The target was a helix-turn-helix transcriptional regulator from Vibrio, possibly just one domain of it: MAVKGNSEIKQEFFRMDDIAKMLGVSVATVKHWRANRNFPKPLKISTRVALFRITDVNDWLEAQHDNFEKA

The starting binder was an antibody Fv: VH: QVQLVQSGPEVKKPGASVKVSCKASGYTSTNLFLSWVRQAPGQGLEWLGWISFNSGKTNYAQKFQGRVTMTTDTSTSTASMELRSLRSDDTAVYYCARGVVLPLDDPNSTSLIAFDPWGQGTLVTVSS VL: DIQMTQSPVSLSASVGDRVTITCRASQSVGYQFNWYQQKPGRAPKLLIYYAILVRTGGPSRFSGRGSETEFSLTISSLQPEDFATYYCQQGQNQHPTFGQGTKLEIK

Folding the sequences together gives this model.
Amino acid sequence: MAVKGNSEIKQEFFRMDDIAKMLGVSVATVKHWRANRNFPKPLKISTRVALFRITDVNDWLEAQHDNFEKA
Amino acid sequence: QVQLVQSGPEVKKPGASVKVSCKASGYTSTNLFLSWVRQAPGQGLEWLGWISFNSGKTNYAQKFQGRVTMTTDTSTSTASMELRSLRSDDTAVYYCARGVVLPLDDPNSTSLIAFDPWGQGTLVTVSS
Amino acid sequence: DIQMTQSPVSLSASVGDRVTITCRASQSVGYQFNWYQQKPGRAPKLLIYYAILVRTGGPSRFSGRGSETEFSLTISSLQPEDFATYYCQQGQNQHPTFGQGTKLEIK
Repeated sequence: MAVKGNSEIKQEFFRMDDIAKMLGVSVATVKHWRANRNFPKPLKISTRVALFRITDVNDWLEAQHDNFEKA
Repeated sequence: QVQLVQSGPEVKKPGASVKVSCKASGYTSTNLFLSWVRQAPGQGLEWLGWISFNSGKTNYAQKFQGRVTMTTDTSTSTASMELRSLRSDDTAVYYCARGVVLPLDDPNSTSLIAFDPWGQGTLVTVSS
Repeated sequence: DIQMTQSPVSLSASVGDRVTITCRASQSVGYQFNWYQQKPGRAPKLLIYYAILVRTGGPSRFSGRGSETEFSLTISSLQPEDFATYYCQQGQNQHPTFGQGTKLEIK
């Protein structure tokens, strides 16, 4: 099977446990952020498959870093 | 936007101490983590430690344990790093930098330590 | 201490080139890994964090890859403003260490 183009492919979508592993936190922490800190909603591919777009996660991280230290 | 402004350059003799200050502005809470990182001329970056701005809790790199003291003054929004028993190889630009952390409820959880933004740097020259 | 070893130490390249620099950690750091850019006379600037995430507003030509012990930074089409020194840094266990730097020079 031939691949057209000659570009590096970046992974754009991650499962929740992959996000937790990347950020060095538990899945429970990510679920807490979804419930309480507006963590991005996943894209549901099916009833059992939900994926997070990495750019949405990055945008959320940037907002949290700016706001984390508020009283 | 958080901004970090550091004190001016220092010239010291071996055996003396130096205190570099870093004034923080543009943040909305007192819970700020500040790291100190130095860079000798033509060399790379070396982390000295960090301080929690609000609590004063510190974490020093082992190489500097016993020679460095970091403090904060919340009334002036200023952090300070004092390095004692100076040697000529302590000549460097000293930076303060904000630690980028995640909103974790567990104080023992690990989060990424990255540095953004950085102060402009303070040249400390140690010469006899 | 976790030793971070960058390669190459220096690199000459032309505007428009694709360049890749690498960093190896002496033990696994997961994704607790960052890249900084430093121009002469300036403070370092956070470019990539969590190994793969470009700072908001950062140029799309920069990408990071890797996890655990091996990481790379790629600039897909080098621009004049990209000539700088690049540092990797691990942040595991709140005890950061830096690589020795890679100086990217104009050819």

Antibody residues are marked HC (heavy chain) or LC (light chain) and numbered sequentially along each chain; unmarked residues belong to the target. All structures and outcomes here were computed, and none was measured in an assay.

The site combined hydrophobic residues, including Met22, Leu23, Trp33, Leu61 and Phe68, with polar ones such as Lys21, His32, Asn58 and Glu62. At the start, CDR-H3 lay against His32, Trp33, Arg37, Trp60, His65 and Phe68. CDR-L1 touched Met22, while CDR-L2 reached from there to Asn58 and Glu62. Each trial mutated the incumbent, the best design so far, and was judged against it.

Trial 1, HC Ile113Val in CDR-H3, was predicted to be advantageous. Neither side chain made steady contact with the target. Elsewhere, LC Gln32 gained a hydrogen bond to the Met22 backbone, and LC Arg18 lost its salt bridge with Glu8. The contacts did not clearly explain the benefit, but this variant became the incumbent.

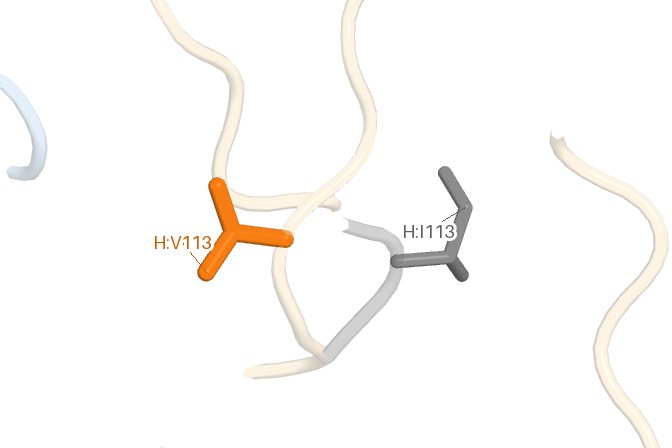
HC Ile113Val, with no target residue near enough to draw; close-ups show the old side chain in gray, the new in orange and target residues in blue. Each close-up shows one of several predicted models, with close polar atoms joined by dashes; the text goes by what most predictions agree on, which may be fewer bonds.

In trial 2, HC Leu102Phe was predicted to be severely damaging. The CDR-H3 leucine had packed against Trp33, and with phenylalanine the antibody could no longer be placed reliably on the target. Both residues are hydrophobic, so shape was the likely problem: a broad, rigid ring may not fit where a branched aliphatic chain did.

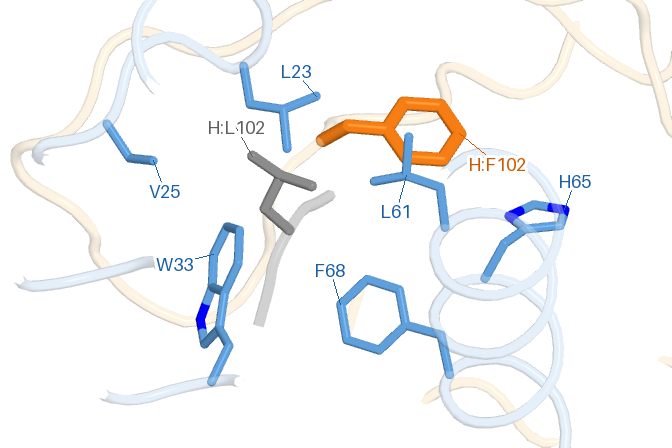
HC Leu102Phe with Leu23, Val25, Trp33, Leu61, His65 and Phe68.

Trial 3 combined HC Ser29Asp, LC Tyr31Asp and LC Arg55Ala, and was predicted to diminish binding sharply. The CDR-H1 serine had no stable partner, but the CDR-L1 tyrosine had rested on Met22, and the CDR-L2 arginine had packed against Glu62 and formed a salt bridge with it. No dependable complex emerged, and the blame could not be divided from this trial alone.

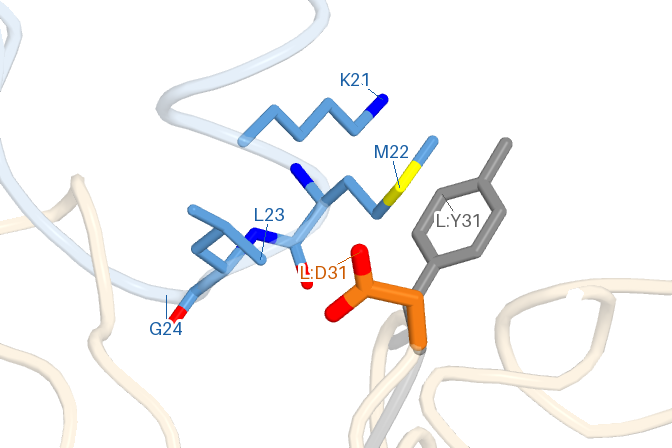
LC Tyr31Asp laid onto the earlier pose, beside Lys21, Met22, Leu23 and Gly24.

A large predicted loss of binding followed LC Tyr50Asp in trial 4. This CDR-L2 ring had covered Leu23 and Leu61, and the variant had no convincing binding mode. Aspartate probably suited those leucines poorly because it offers little nonpolar surface and its charge is costly to remove from water.

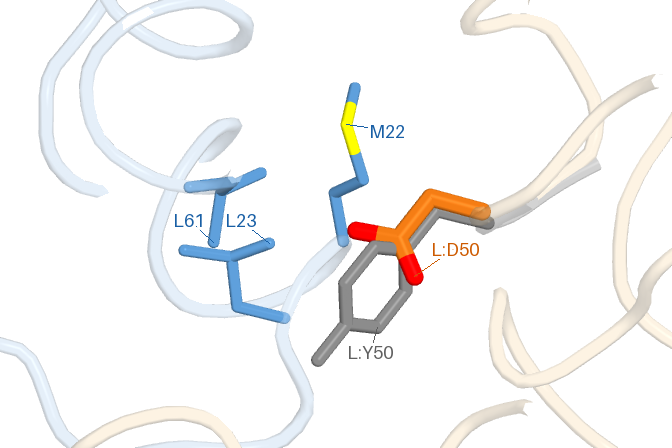
LC Tyr50Asp laid onto the earlier pose, near Met22, Leu23 and Leu61.

HC Asp105Leu, in trial 5, was predicted to boost binding. The CDR-H3 aspartate had both hydrogen-bonded to His32 and packed against it; leucine kept only the packing. The pose shifted, bringing HC Leu102 against Leu61 and taking HC Pro103 out of packing contact with Trp33. A hydrogen bond must repay the cost of displacing water, so nonpolar contact with the histidine ring may have been the better bargain. This design took over as incumbent.

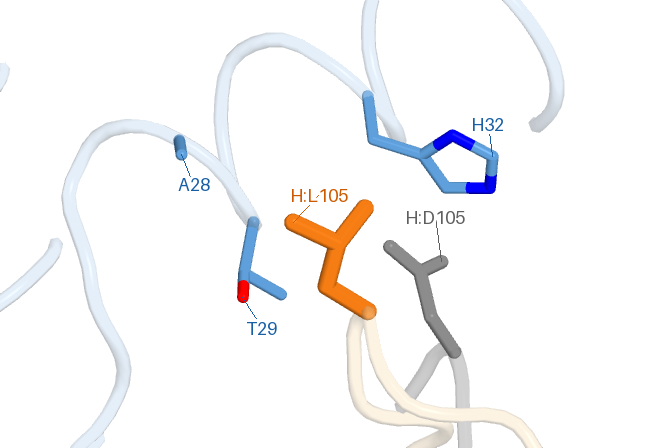
HC Asp105Leu with Ala28, Thr29 and His32, the old binder laid onto the new pose.

Trial 6 tested LC Tyr31Ser, which was predicted to be highly damaging. Tyrosine had lain against Met22, whereas the serine variant gave no trustworthy arrangement. Methionine packs well on aromatic rings, and the antibody, with nothing else changed, apparently relied on that contact.

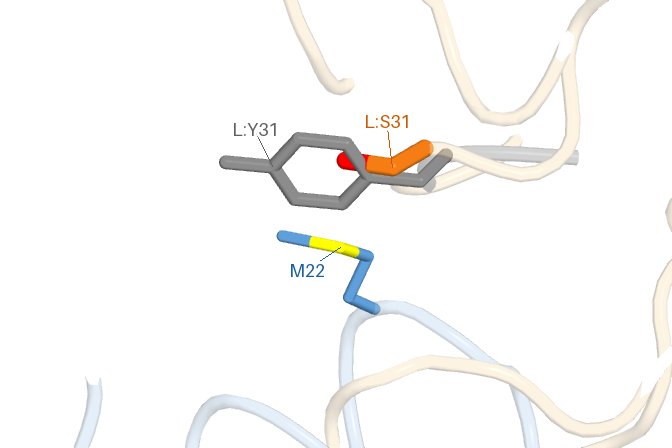
LC Tyr31Ser laid onto the earlier pose, next to Met22.

For trial 7, HC Pro103Val was predicted to diminish binding greatly. The CDR-H3 proline had hydrogen-bonded to Trp33 through its backbone and packed against Arg37; with valine, the docking became uncertain. Proline restricts backbone rotation, so it may have held this particular version of the loop in shape.

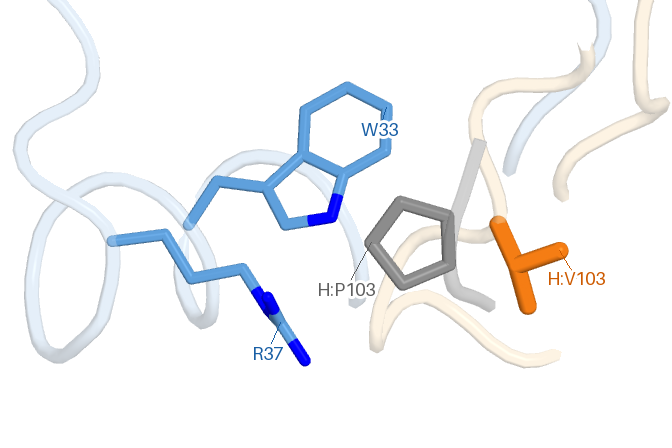
HC Pro103Val laid onto the earlier pose, with Trp33 and Arg37.

LC Val54Leu was predicted to be tolerated in trial 8, with no clear gain. The CDR-L2 valine had made a backbone hydrogen bond to Asn58, while leucine only grazed Asn58 and Glu62. New packing of HC Thr28 on Ala71, HC Arg98 on Glu69 and HC Leu102 on Gln64 may have offset that loss. The incumbent stayed.

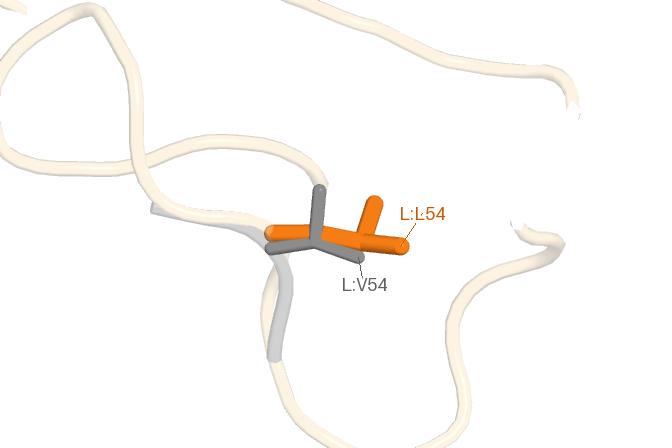
LC Val54Leu, with no target residue close enough to be drawn.

Trial 9 brought together HC Asn108Ser, HC Ser111Gln and LC Tyr31Ser, and was predicted to leave binding about unchanged. In CDR-H3, HC position 108 had no steady partner either way, but HC Gln111 hydrogen-bonded to the backbones of Leu23 and Gly24, where serine had only brushed Leu23. LC Ser31 still packed on Met22, LC Gln32 moved its hydrogen bond from the Met22 backbone to that of Leu23, and LC Tyr49 gained packing on Asn58.

The HC mutations thus appeared to offset an LC mutation that had been damaging alone. Glutamine's longer reach was a plausible reason, though it was not isolated. None of these mutations was kept.

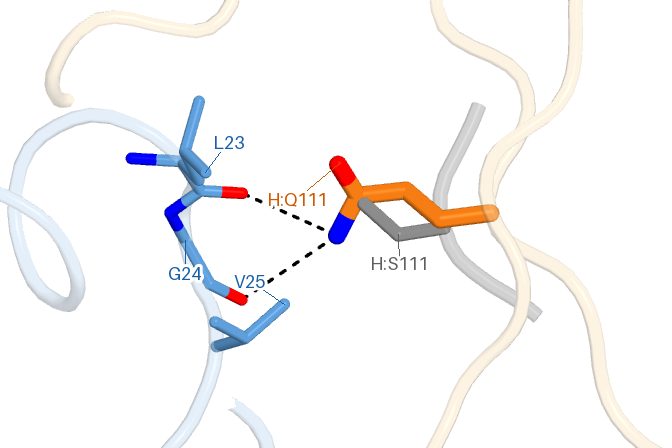
HC Ser111Gln with Leu23, Gly24 and Val25.

In trial 10, the prediction for HC Pro103Trp was a steep drop in binding. Tryptophan merely skimmed Phe68, giving up proline's contacts with Trp33 and Arg37. As the pose moved, HC Leu102 left Trp33 and Leu61, and HC Leu105 left His32. Fresh packing of HC Leu104 on Phe68, and of LC Tyr49 and LC Arg55 on Glu62, did not compensate. The bulky ring seemed to have unseated the loop.

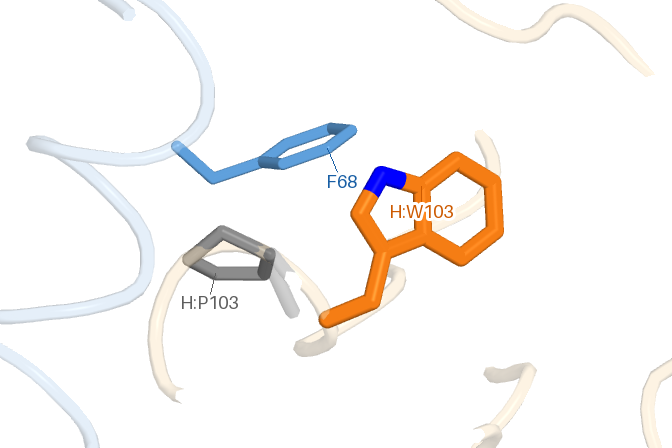
HC Pro103Trp with Phe68, the old binder laid onto the new pose.

LC Arg55Ile, the mutation in trial 11, was predicted to be very damaging. Arginine had formed a salt bridge with Glu62, and the isoleucine variant settled into no reliable complex. A hydrocarbon side chain cannot pair with a carboxylate, which suggested that the charge mattered.

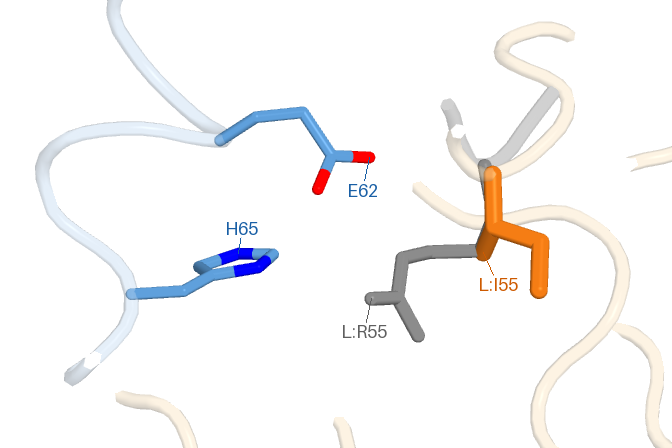
LC Arg55Ile laid onto the earlier pose, near Glu62 and His65.

Trial 12 introduced HC Pro103Tyr and was predicted to diminish binding substantially. Tyrosine found no lasting contact to replace those with Trp33 and Arg37. The shifted pose also separated HC Leu105 from His32 and LC Tyr49 from Leu61, and broke the salt bridge between LC Glu68 and Lys21. Like tryptophan, this ring was probably too large for the position.

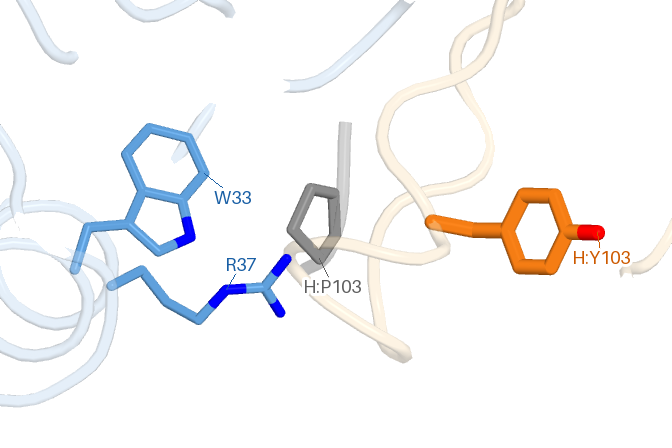
HC Pro103Tyr with Trp33 and Arg37.

Together, HC Gly26Thr, HC Tyr27Pro and LC Gln32Met were predicted to be tolerated in trial 13. Both new CDR-H1 residues lightly touched Glu69, where glycine had lacked a steady partner and tyrosine had grazed Asp66 and Phe68. In CDR-L1, methionine traded glutamine's hydrogen bond to the Met22 backbone for packing on Leu23. The pose changed: HC Arg98 engaged His65 and HC Pro103 packed on Trp33, but HC Leu102, LC Tyr49 and LC Tyr50 all left Leu61. Gains and losses seemingly balanced, and the incumbent remained.

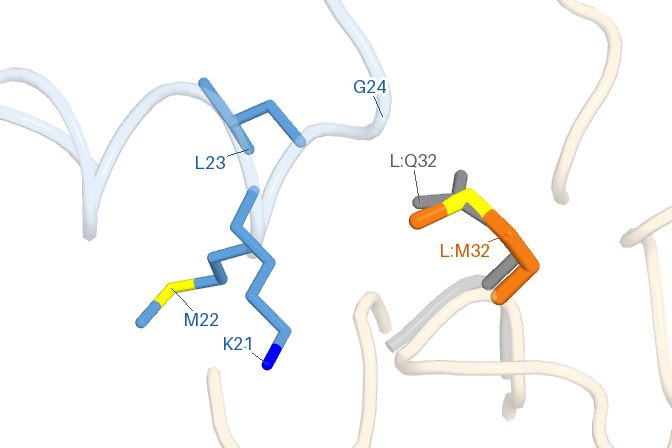
LC Gln32Met with Lys21, Met22, Leu23 and Gly24.

Trial 14, LC Arg55Ala alone, was predicted to be severely damaging. With the partner of Glu62 removed, no credible binding mode was found. Small and large nonpolar replacements had now fared alike, pointing to the salt bridge. This mutation could by itself have accounted for trial 3.

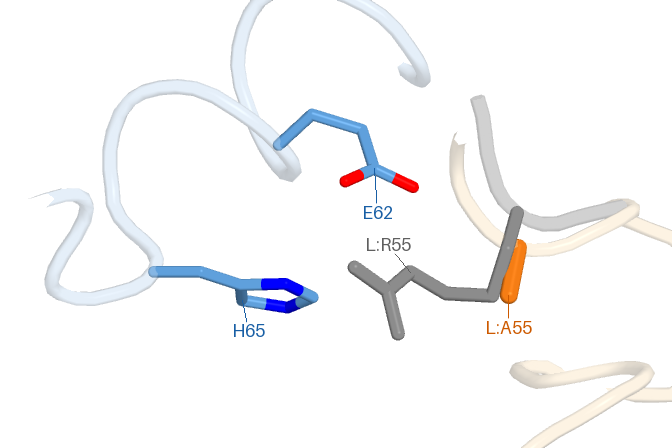
LC Arg55Ala laid onto the earlier pose, beside Glu62 and His65.

In trial 15, HC Val100Leu, HC Pro103Val and HC Ser111Gln were jointly predicted to boost binding. HC Leu100 preserved the packing on His65. HC Val103 packed on Phe68 and made its backbone hydrogen bond to Arg37 instead of Trp33, which now bonded to the backbone of HC Leu104. HC Gln111 reached the Leu23 backbone. HC Leu102 also gained packing on Trp60 and HC Thr28 bonded to the Glu69 backbone, while LC Gln32 lost its bond to Met22.

Valine at HC position 103 had been damaging alone, so its effect evidently depended on the rest of CDR-H3. Glutamine may have helped anchor the loop, but no single mutation could be credited. The variant became the incumbent.

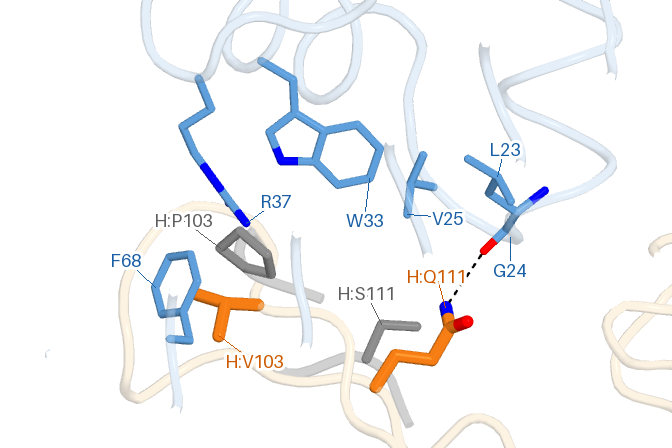
HC Pro103Val and HC Ser111Gln with Leu23, Gly24, Val25, Trp33, Arg37 and Phe68.

Trial 16 made HC Leu105Val, LC Tyr31Glu and LC Gln32Leu, a set predicted to diminish binding drastically. The leucine had packed on Thr29 and His32, the tyrosine on Lys21 and Met22, and the glutamine had scarcely reached Leu23 and Gly24. The variant could not be docked convincingly. A shorter side chain at His32 or a charge beside Met22 could have been responsible, but neither was tested separately.

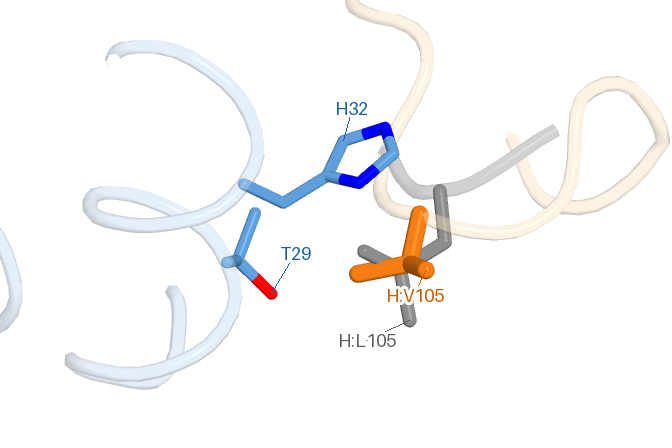
HC Leu105Val with Thr29 and His32.

The best design overall came from trial 15 and was predicted to bind far better than the start, with moderate confidence in its modelled interface. It carried HC Val100Leu, HC Pro103Val, HC Asp105Leu, HC Ser111Gln and HC Ile113Val, all in CDR-H3.

Its sequence was: VH: QVQLVQSGPEVKKPGASVKVSCKASGYTSTNLFLSWVRQAPGQGLEWLGWISFNSGKTNYAQKFQGRVTMTTDTSTSTASMELRSLRSDDTAVYYCARGLVLVLLDPNSTQLVAFDPWGQGTLVTVSS VL: DIQMTQSPVSLSASVGDRVTITCRASQSVGYQFNWYQQKPGRAPKLLIYYAILVRTGGPSRFSGRGSETEFSLTISSLQPEDFATYYCQQGQNQHPTFGQGTKLEIK

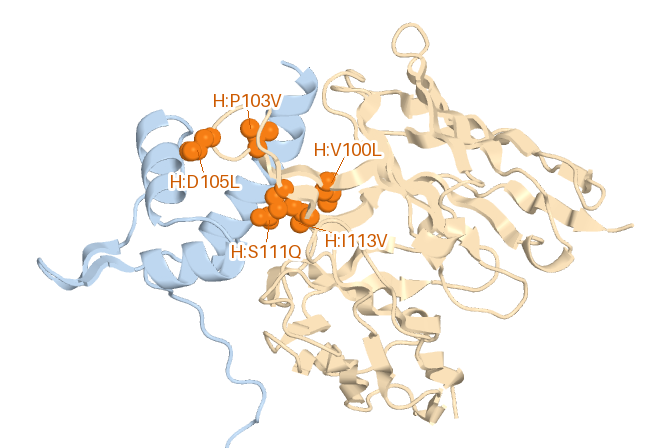
The final complex, with the target pale blue, the binder pale orange and side chains that differ from the start as orange spheres.

For this target, the predictions favored aliphatic side chains along CDR-H3: leucine at HC 102 against Trp33, Trp60 and Leu61, and at HC 105 against Thr29 and His32. HC 103 suited a compact residue, either proline or, alongside HC Leu100 and HC Gln111, valine. They also favored LC Tyr50 over Met22, Leu23 and Leu61, LC Tyr31 on Met22 unless other mutations compensated, and the positive charge of LC Arg55 opposite Glu62. They disfavored aromatic rings at HC 102 and HC 103, aspartate at LC 50, and nonpolar replacements for LC Arg55.